Designing a minibinder against a bacterial EndoU nuclease domain

A protein surface that mixes charged, polar and greasy groups poses an awkward problem: a binder has to displace the water around each and offer something suitable in return. This site, on a bacterial EndoU nuclease domain-containing protein, had all three, with lysines, histidines, threonines, tyrosines and methionines spread over strands and loops.

The target sequence: MNNVEAKFENFEGHIINAEMKNGKVKGGHTTLGNVKVKQVTKRYPSGVYEAEIEIQDPKNPNNFIPKSNNSGKSTMFPEHWTADRIKVEVDIAFKNKTMTGTYMWQGKTPSGVQIEGYIDKNGNITSVYPIR

The starting design, a 94-residue minibinder: EEEEEDGEDEEEKEELLELLFKMMEAFDEVFKDDEPDEDFDLSDFTEEEFEEFKKLFKAFLKLFKKYANWLKKNVPFSKKFIRFLIKFYKNLNQ

The predicted pose of the binder on its target:
Amino acid sequence: MNNVEAKFENFEGHIINAEMKNGKVKGGHTTLGNVKVKQVTKRYPSGVYEAEIEIQDPKNPNNFIPKSNNSGKSTMFPEHWTADRIKVEVDIAFKNKTMTGTYMWQGKTPSGVQIEGYIDKNGNITSVYPIR
Amino acid sequence: EEEEEDGEDEEEKEELLELLFKMMEAFDEVFKDDEPDEDFDLSDFTEEEFEEFKKLFKAFLKLFKKYANWLKKNVPFSKKFIRFLIKFYKNLNQ
């Protein structure tokens, strides 16, 4: 049984969806939510890929807002991964994490995806994304 | 010899840590989704967030001067956060 033990703060709103902060797109590491891929720019053997992304404007649903930071690109979890797959893969990486700062951590998923993430002061995962 | 002894005031050390954790939380709120090699964009802060971080940072620097060695020994800083602080410091001095 794949029992996910890691606690996520706002998984749907932050990991599945990209967010808007001060008029800018933040996050966006899967297409399972509001993120659309404009163009794939790089692929890794792990299935992780880099892509230019945009999100649906929450105020004007027919408009899409491109990411401006990082040259418009995000590093994406493999395309076929479901939300449950992401949770399980991240949970295992988190169990075997290395802390890289007070609130930052890195780990490797069972599929070989290298990830970086954050926790809050209660130990809840607040952010996670693939790095290759 | 240029090595200075750190102060020993425990109340000031606690204040230093509180300032540092507030700065880390403010940083994380805005930049936790930025990838490791991404260049930080300070306009990601709202004007209010920027001014608040600036106040925290200036207060932090005053105590950091007194307790730098102690802080380095007791708190792990991420490379990402250190890069950000350097960029923020440069922005203030331009």
């Amino acid at each position: 049984m794949n029992n996910v033990e890691a606690k996520f703060e706002n998984f749907e709103g932050h990991i599945i969806n990209a967010e808007m902060k001060n008029g800018k797109v933040k996050g966006g590491h899967t297409t399972l939510g509001n993120v659309k891929v404009k163009q794939v720019t790089k692929r890794y053997p792990s299935g992780v890929y880099e892509a230019e992304i945009e999100i649906q404007d929450p105020k004007n649903p027919n408009n899409f807002i491109p990411k401006s930071n990082n040259s418009g690109k995000s590093t994406m979890f493999p395309e076929h991964w479901t939300a449950d797959r992401i949770k399980v893969e991240v949970d295992i990486a988190f169990k075997n994490k290395t802390m890289t700062g007070t609130y930052m951590w890195q780990g490797k998923t069972p599929s070989g995806v290298q990830i970086e993430g954050y926790i809050d002061k209660n130990g809840n995962i607040t952010s996670v994304y693939p790095i290759r | 010899e240029e090595e200075e002894e750190d102060g020993e005031d425990e109340e000031e050390k606690e204040e230093l840590l509180e300032l540092l954790f507030k700065m880390m939380e403010a940083f994380d709120e805005v930049f936790k989704d930025d990838e490791p090699d991404e260049d930080f964009d300070l306009s990601d802060f709202t004007e209010e967030e920027f001014e608040e971080f600036k106040k925290l940072f200036k207060a932090f620097l005053k105590l950091f001067k007194k307790y730098a060695n102690w802080l380095k020994k007791n708190v792990p800083f991420s490379k990402k956060f250190i890069r950000f602080l350097i960029k923020f410091y440069k922005n203030l001095n331009q």

All structures and binding outcomes described here were computed, and none was measured in an experiment.

In the starting model, the binder's long acidic loop ran past target residues K24, K26 and T75. Its first helix lay against the target's T102, Y103 and Y118, while the stretch leading into its third helix met T102 and M104. A script chose the mutations, always in the binder, and each variant was built on and compared with the current lead, the best design up to that point.

1. F45L replaced a loop phenylalanine whose backbone hydrogen-bonded to target N22. The result was predicted to be a looser binder than the starting design, which remained the current lead. The variant could not be placed reliably on the target. Leucine offers the same backbone groups, so the N22 bond did not explain the decline.

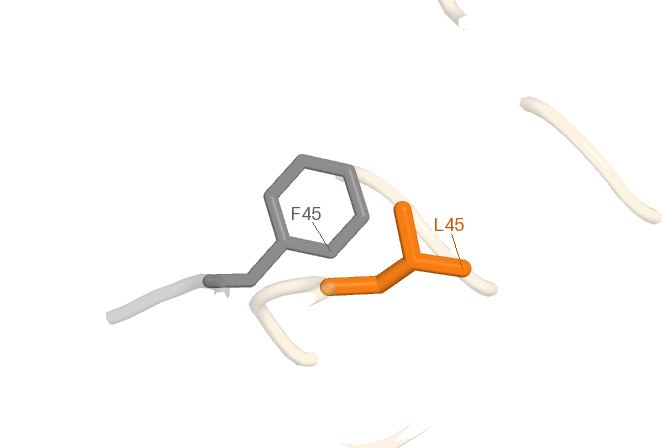
The F45L site, with the old side chain gray and the new one orange; target residues are blue in close-ups, but none was near enough to draw here. These views use one predicted model apiece and draw its polar contacts as dashes; the description keeps to bonds found in a majority of the models.

2. P36A changed a loop proline that rested on target I131. The mutation raised predicted affinity, and this variant became the current lead. A36 only grazed target E116 and Y129, but elsewhere binder V30 met target K21, binder K32 reached target T126, and binder E38 formed a salt bridge with target K67. Removing the rigid proline ring may have let the loop settle more comfortably.

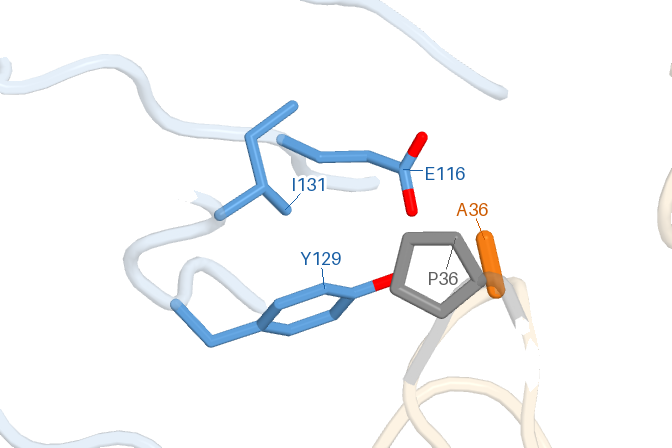
P36A beside target residues E116, Y129 and I131.

3. E25Q neutralized a first-helix glutamate paired with target K121, while K32Y replaced a loop lysine that lay against target H14, Y118, T126 and S127 and bonded to S127 through its backbone. Grafting both onto the current lead greatly loosened its predicted grip, and they were dropped. No trustworthy bound structure emerged. Either the lost charge pair or the broad ring in place of a slender chain could have been responsible.

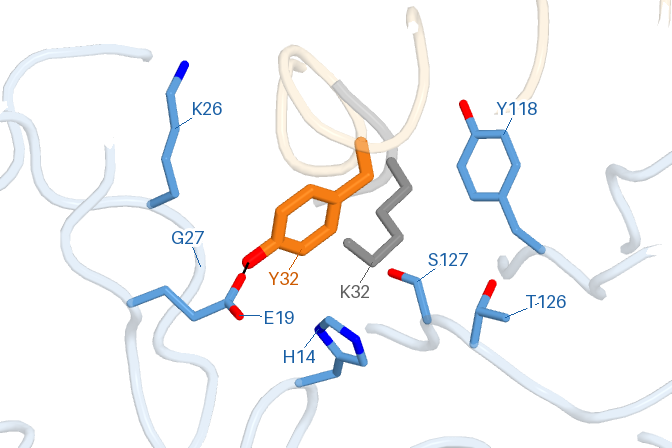
K32Y among target residues including H14, Y118, T126 and S127.

4. S78V altered a small loop residue that touched target M104. The mutant was expected to bind far less avidly than the current lead and was set aside. Its position on the target was uncertain, leaving no new contacts to read. Valine branches close to the backbone and lacks a hydroxyl, so it may have crowded this spot or disturbed the loop's shape.

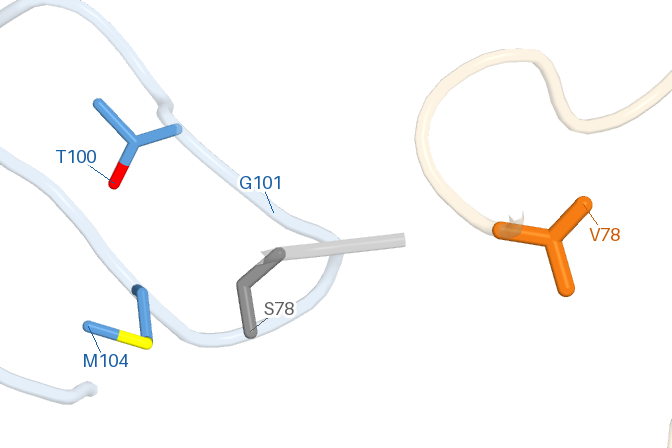
S78V laid onto the earlier design's pose, near target T100, G101 and M104.

5. F21T and S78V together changed the first-helix phenylalanine resting on target T102 and the serine beside target M104. Their effect on modelled binding was strongly detrimental, so the current lead stood. Again there was no dependable model of the complex. Because S78V had already done great harm alone, the pair revealed little about F21T.

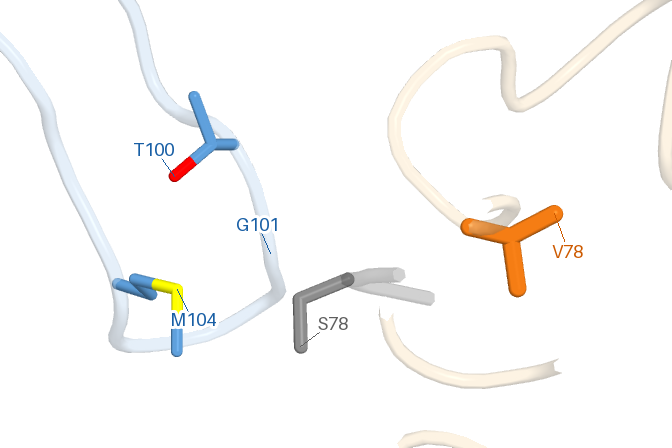
S78V with target residues T100, G101 and M104.

6. E35D shortened a loop glutamate that touched target H29, T75 and Y129 and hydrogen-bonded to T75. Alongside it, P76L replaced a loop proline that sat on target G101 and bonded through its backbone to T102. What followed was a large predicted enhancement of binding, and both joined P36A in the current lead. D35 kept the bonds to target T75, added others to H29 and N70, and leaned on S74. L76 preserved the backbone pairing while spreading over target M99, T100 and G101. Binder E25 also engaged target Y103, and binder F27 met target Y118, although binder residues 32 to 34 gave up some contacts. The shorter acid plausibly fitted its polar surroundings better while leucine covered more surface, but their contributions could not be separated.

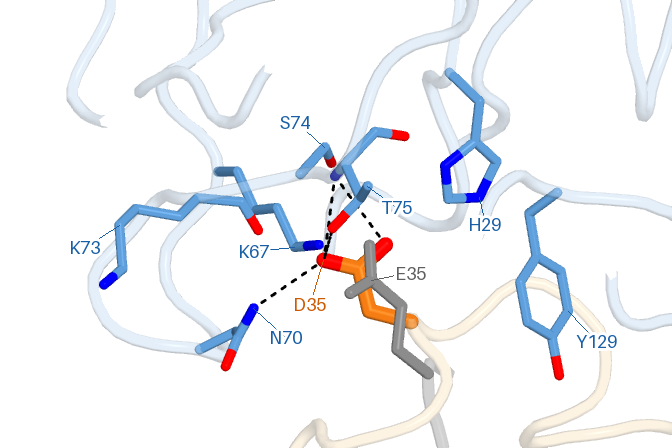
E35D among target residues including H29, N70, S74, T75 and Y129.

7. L76N put a polar amide in place of the leucine covering target M99, T100 and G101. This gave a much looser predicted binder than the current lead, so leucine stayed. No convincing bound arrangement was found. Asparagine is roughly similar in shape and has the same backbone groups, which suggested that leucine's nonpolar character mattered on this patch.

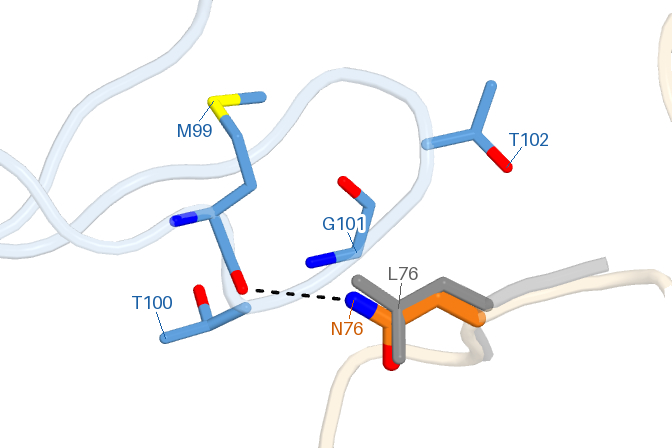
L76N next to target M99, T100, G101 and T102.

8. F27N removed a first-helix ring that touched target Y118, and D35E lengthened the acid bonded to target H29, N70 and T75. Together they sharply lowered computed affinity, and neither was kept. The binding geometry was left unresolved. The outcome fitted a preference for aspartate at binder position 35, but earlier designs had docked with glutamate there, so losing the phenylalanine may have mattered too.

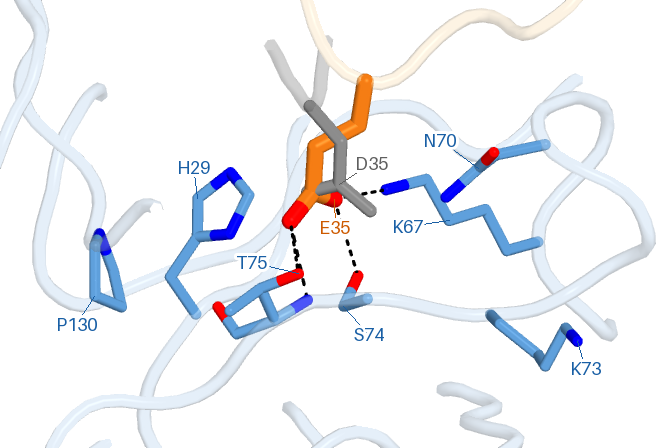
D35E with nearby target residues including H29, N70, S74 and T75.

9. F21I and L76I introduced isoleucine at two binder positions facing the same target loop, where F21 touched T102 and L76 spanned M99 to T102. Adding them to the current lead weakened its modelled hold severely, and the variant was discarded. It had no reliable placement. Both positions stayed hydrophobic, so shape probably mattered for at least one, since isoleucine branches nearer the backbone than either original residue.

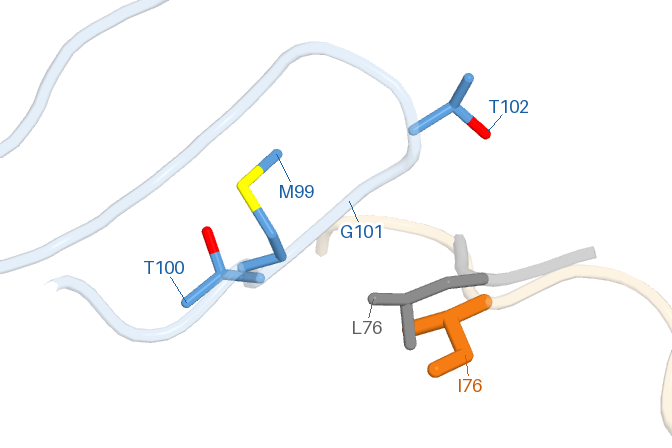
L76I superimposed on the earlier design's pose, beside target M99, T100, G101 and T102.

10. D35N took the charge off the aspartate bonded to target H29, N70 and T75, while D44E extended a loop acid that engaged target K24, K26 and N69. The double mutant was predicted to bind far less avidly than the current lead and went no further. N35 lost its hydrogen bonds and simply rested on target Y129, whereas E44 kept its salt bridges and bonded to target S68. New salt bridges formed elsewhere, but binder E25 let go of target Y103 and binder F27 of target Y118. The lost network at position 35 seemed the likelier cause, though neither mutation was tested alone.

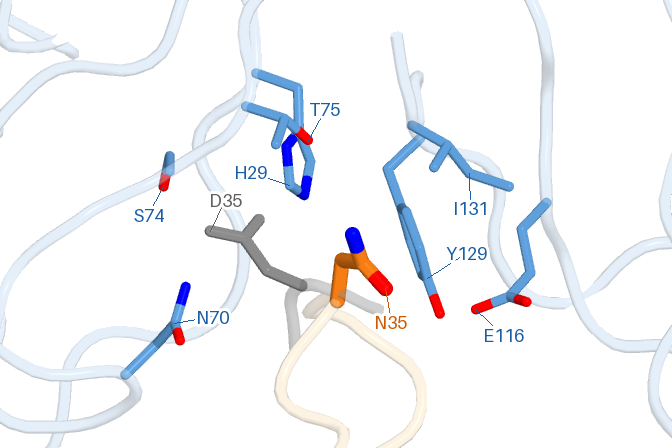
D35N amid target residues including H29, N70, T75 and Y129.

11. D28F replaced a first-helix aspartate lying against target Y118, and D34E lengthened a loop aspartate paired with target K26. The computed effect on binding was highly unfavorable, leaving the current lead in place. F28 still touched Y118, and E34 kept K26 while adding a salt bridge to target K67 and a backbone bond to target Y129. However, binder D35 lost its bond to target H29, and binder F27 and V30 slipped off target Y118 and K21, respectively. The local gains may have come at the expense of the surrounding fit.

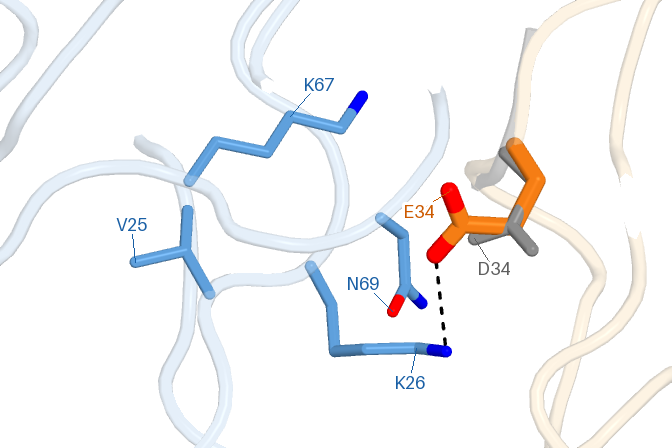
D34E near target V25, K26, K67 and N69.

12. M24I changed a first-helix methionine that lay across target T102 and Y103. Predicted binding was impaired, and methionine was retained. I24 reached only Y103, while binder E25 lost its hold on that tyrosine and binder F27 left target Y118. A shorter, branched side chain probably could not follow the surface as flexible methionine had, shifting how the helix sat.

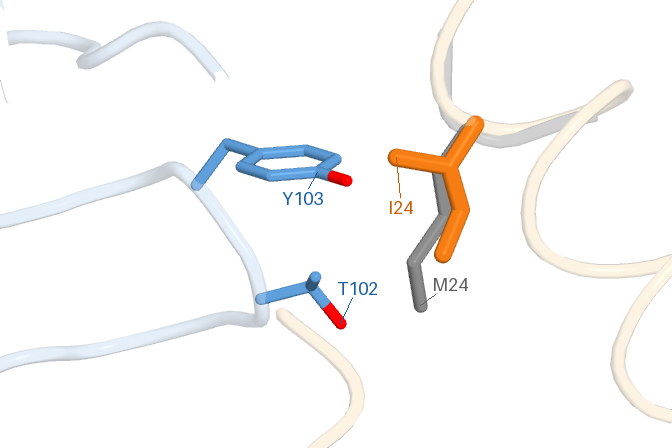
M24I facing target T102 and Y103.

13. K32T and D33I altered neighbors in the long loop. The lysine had rested on target Y118 and S127, and the aspartate had hydrogen-bonded to target H14 and, through its backbone, H29, despite the like charge of target E19 nearby. The resulting binder was predicted to be far looser than the current lead and was not carried forward. No credible complex was obtained. Any relief from repulsion was perhaps outweighed by losing the H14 bond or the lysine's reach.

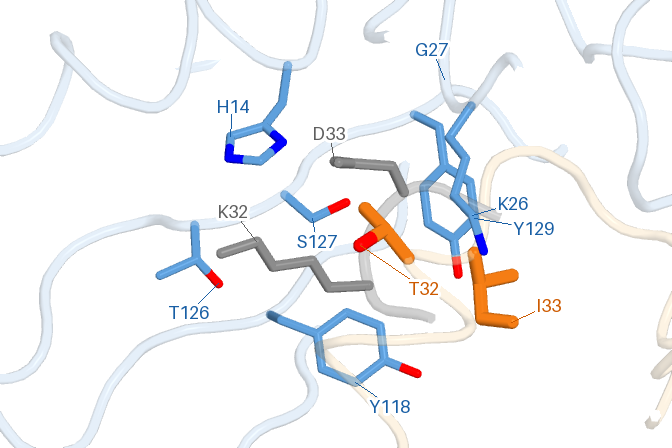
D33I and K32T with target residues including H14, Y118, S127 and Y129.

14. E29Q neutralized a first-helix glutamate that only brushed target K21, and K32L replaced the lysine against target Y118 and S127. The pair lowered predicted affinity steeply, so the current lead was unchanged. The bound orientation was too uncertain to interpret. Tyrosine, threonine and leucine at binder position 32 had now all accompanied large losses, hinting at a need for lysine, although each came with a second mutation.

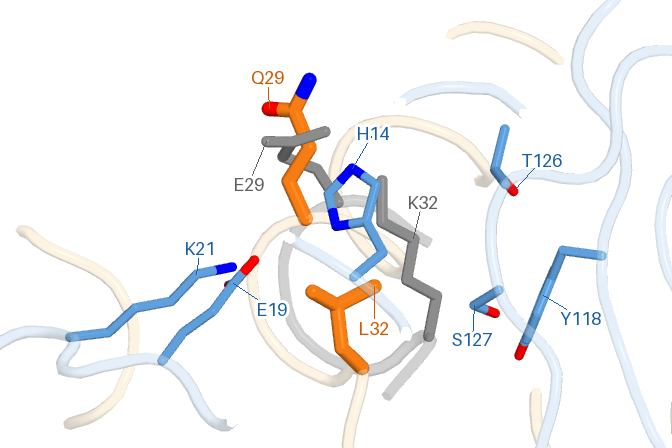
K32L and E29Q with target residues including H14, K21, Y118 and S127.

15. S43Y enlarged a loop serine that hydrogen-bonded to target K24 and, through its backbone, N22. With it, L76Q replaced the leucine covering target M99 to G101. Building these into the current lead greatly loosened its expected grip, and both were rejected. The model offered no dependable contacts. A polar residue at position 76 echoed L76N, though the bulky tyrosine could also have interfered.

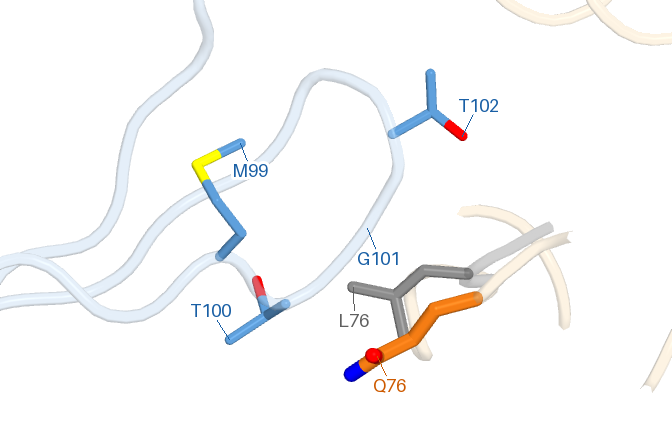
L76Q placed on the earlier design's pose, by target M99, T100, G101 and T102.

16. L20A trimmed a first-helix leucine with no consistent target contact, and F45L revisited the residue whose backbone bonded to target N22. This mutant was predicted to bind more avidly than the current lead and replaced it. A20 likewise made no lasting contact, and L45 kept the backbone bond. Binder K32 picked up target H14, while binder F27 and K80 lost contacts with target Y118, and binder S78 with target M104. These shifts did not readily explain the gain. Since F45L alone had hurt the starting design, its effect may have depended on L20A or the earlier mutations, or L20A may have outweighed it.

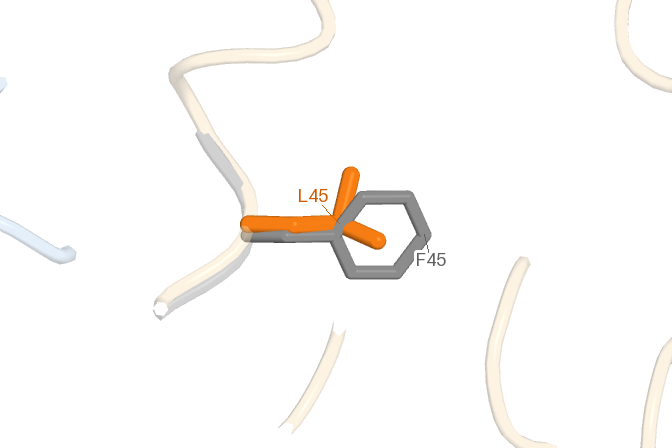
The F45L site, with no target residue near enough to be drawn.

That last variant was the best overall. It carried L20A, E35D, P36A, F45L and P76L, had a confidently modelled interface, and was predicted to bind far better than the starting design.

The final sequence: EEEEEDGEDEEEKEELLELAFKMMEAFDEVFKDDDADEDFDLSDLTEEEFEEFKKLFKAFLKLFKKYANWLKKNVLFSKKFIRFLIKFYKNLNQ

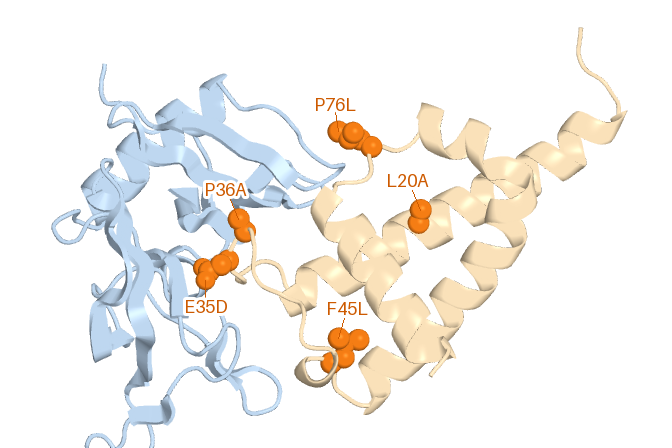
The whole final complex, with the target pale blue, the binder pale orange and the side chains that differ from the start shown as orange spheres.

The predictions favored a binder with an acidic loop laid across the target's lysines. Binder D34, D41 and D44 paired with target K24 or K26, binder E38 with target K67, and binder E49, in the second helix, with target K21. Within the loop, the preferred designs had a short, charged aspartate at position 35 to bond with target H29, N70 and T75, followed by alanine in place of proline. They also kept binder K32 against target Y118 and S127, and binder D33 bonded to target H14.

Around the target's loop from M99 to Y103, the models favored nonpolar side chains of particular shapes: leucine at binder position 76, with its backbone paired to target T102, flexible methionine at 24 and, less certainly, phenylalanine at 21. Binder E25 added links to target Y103 and K121, and position 78 was best left as a small serine.

The clearest things to avoid, each tested alone, were polar asparagine at binder position 76, isoleucine at 24 and valine at 78. Paired mutations also argued, less directly, against replacing binder K32 or lengthening or neutralizing the loop's aspartates, even where doing so created new salt bridges in the model.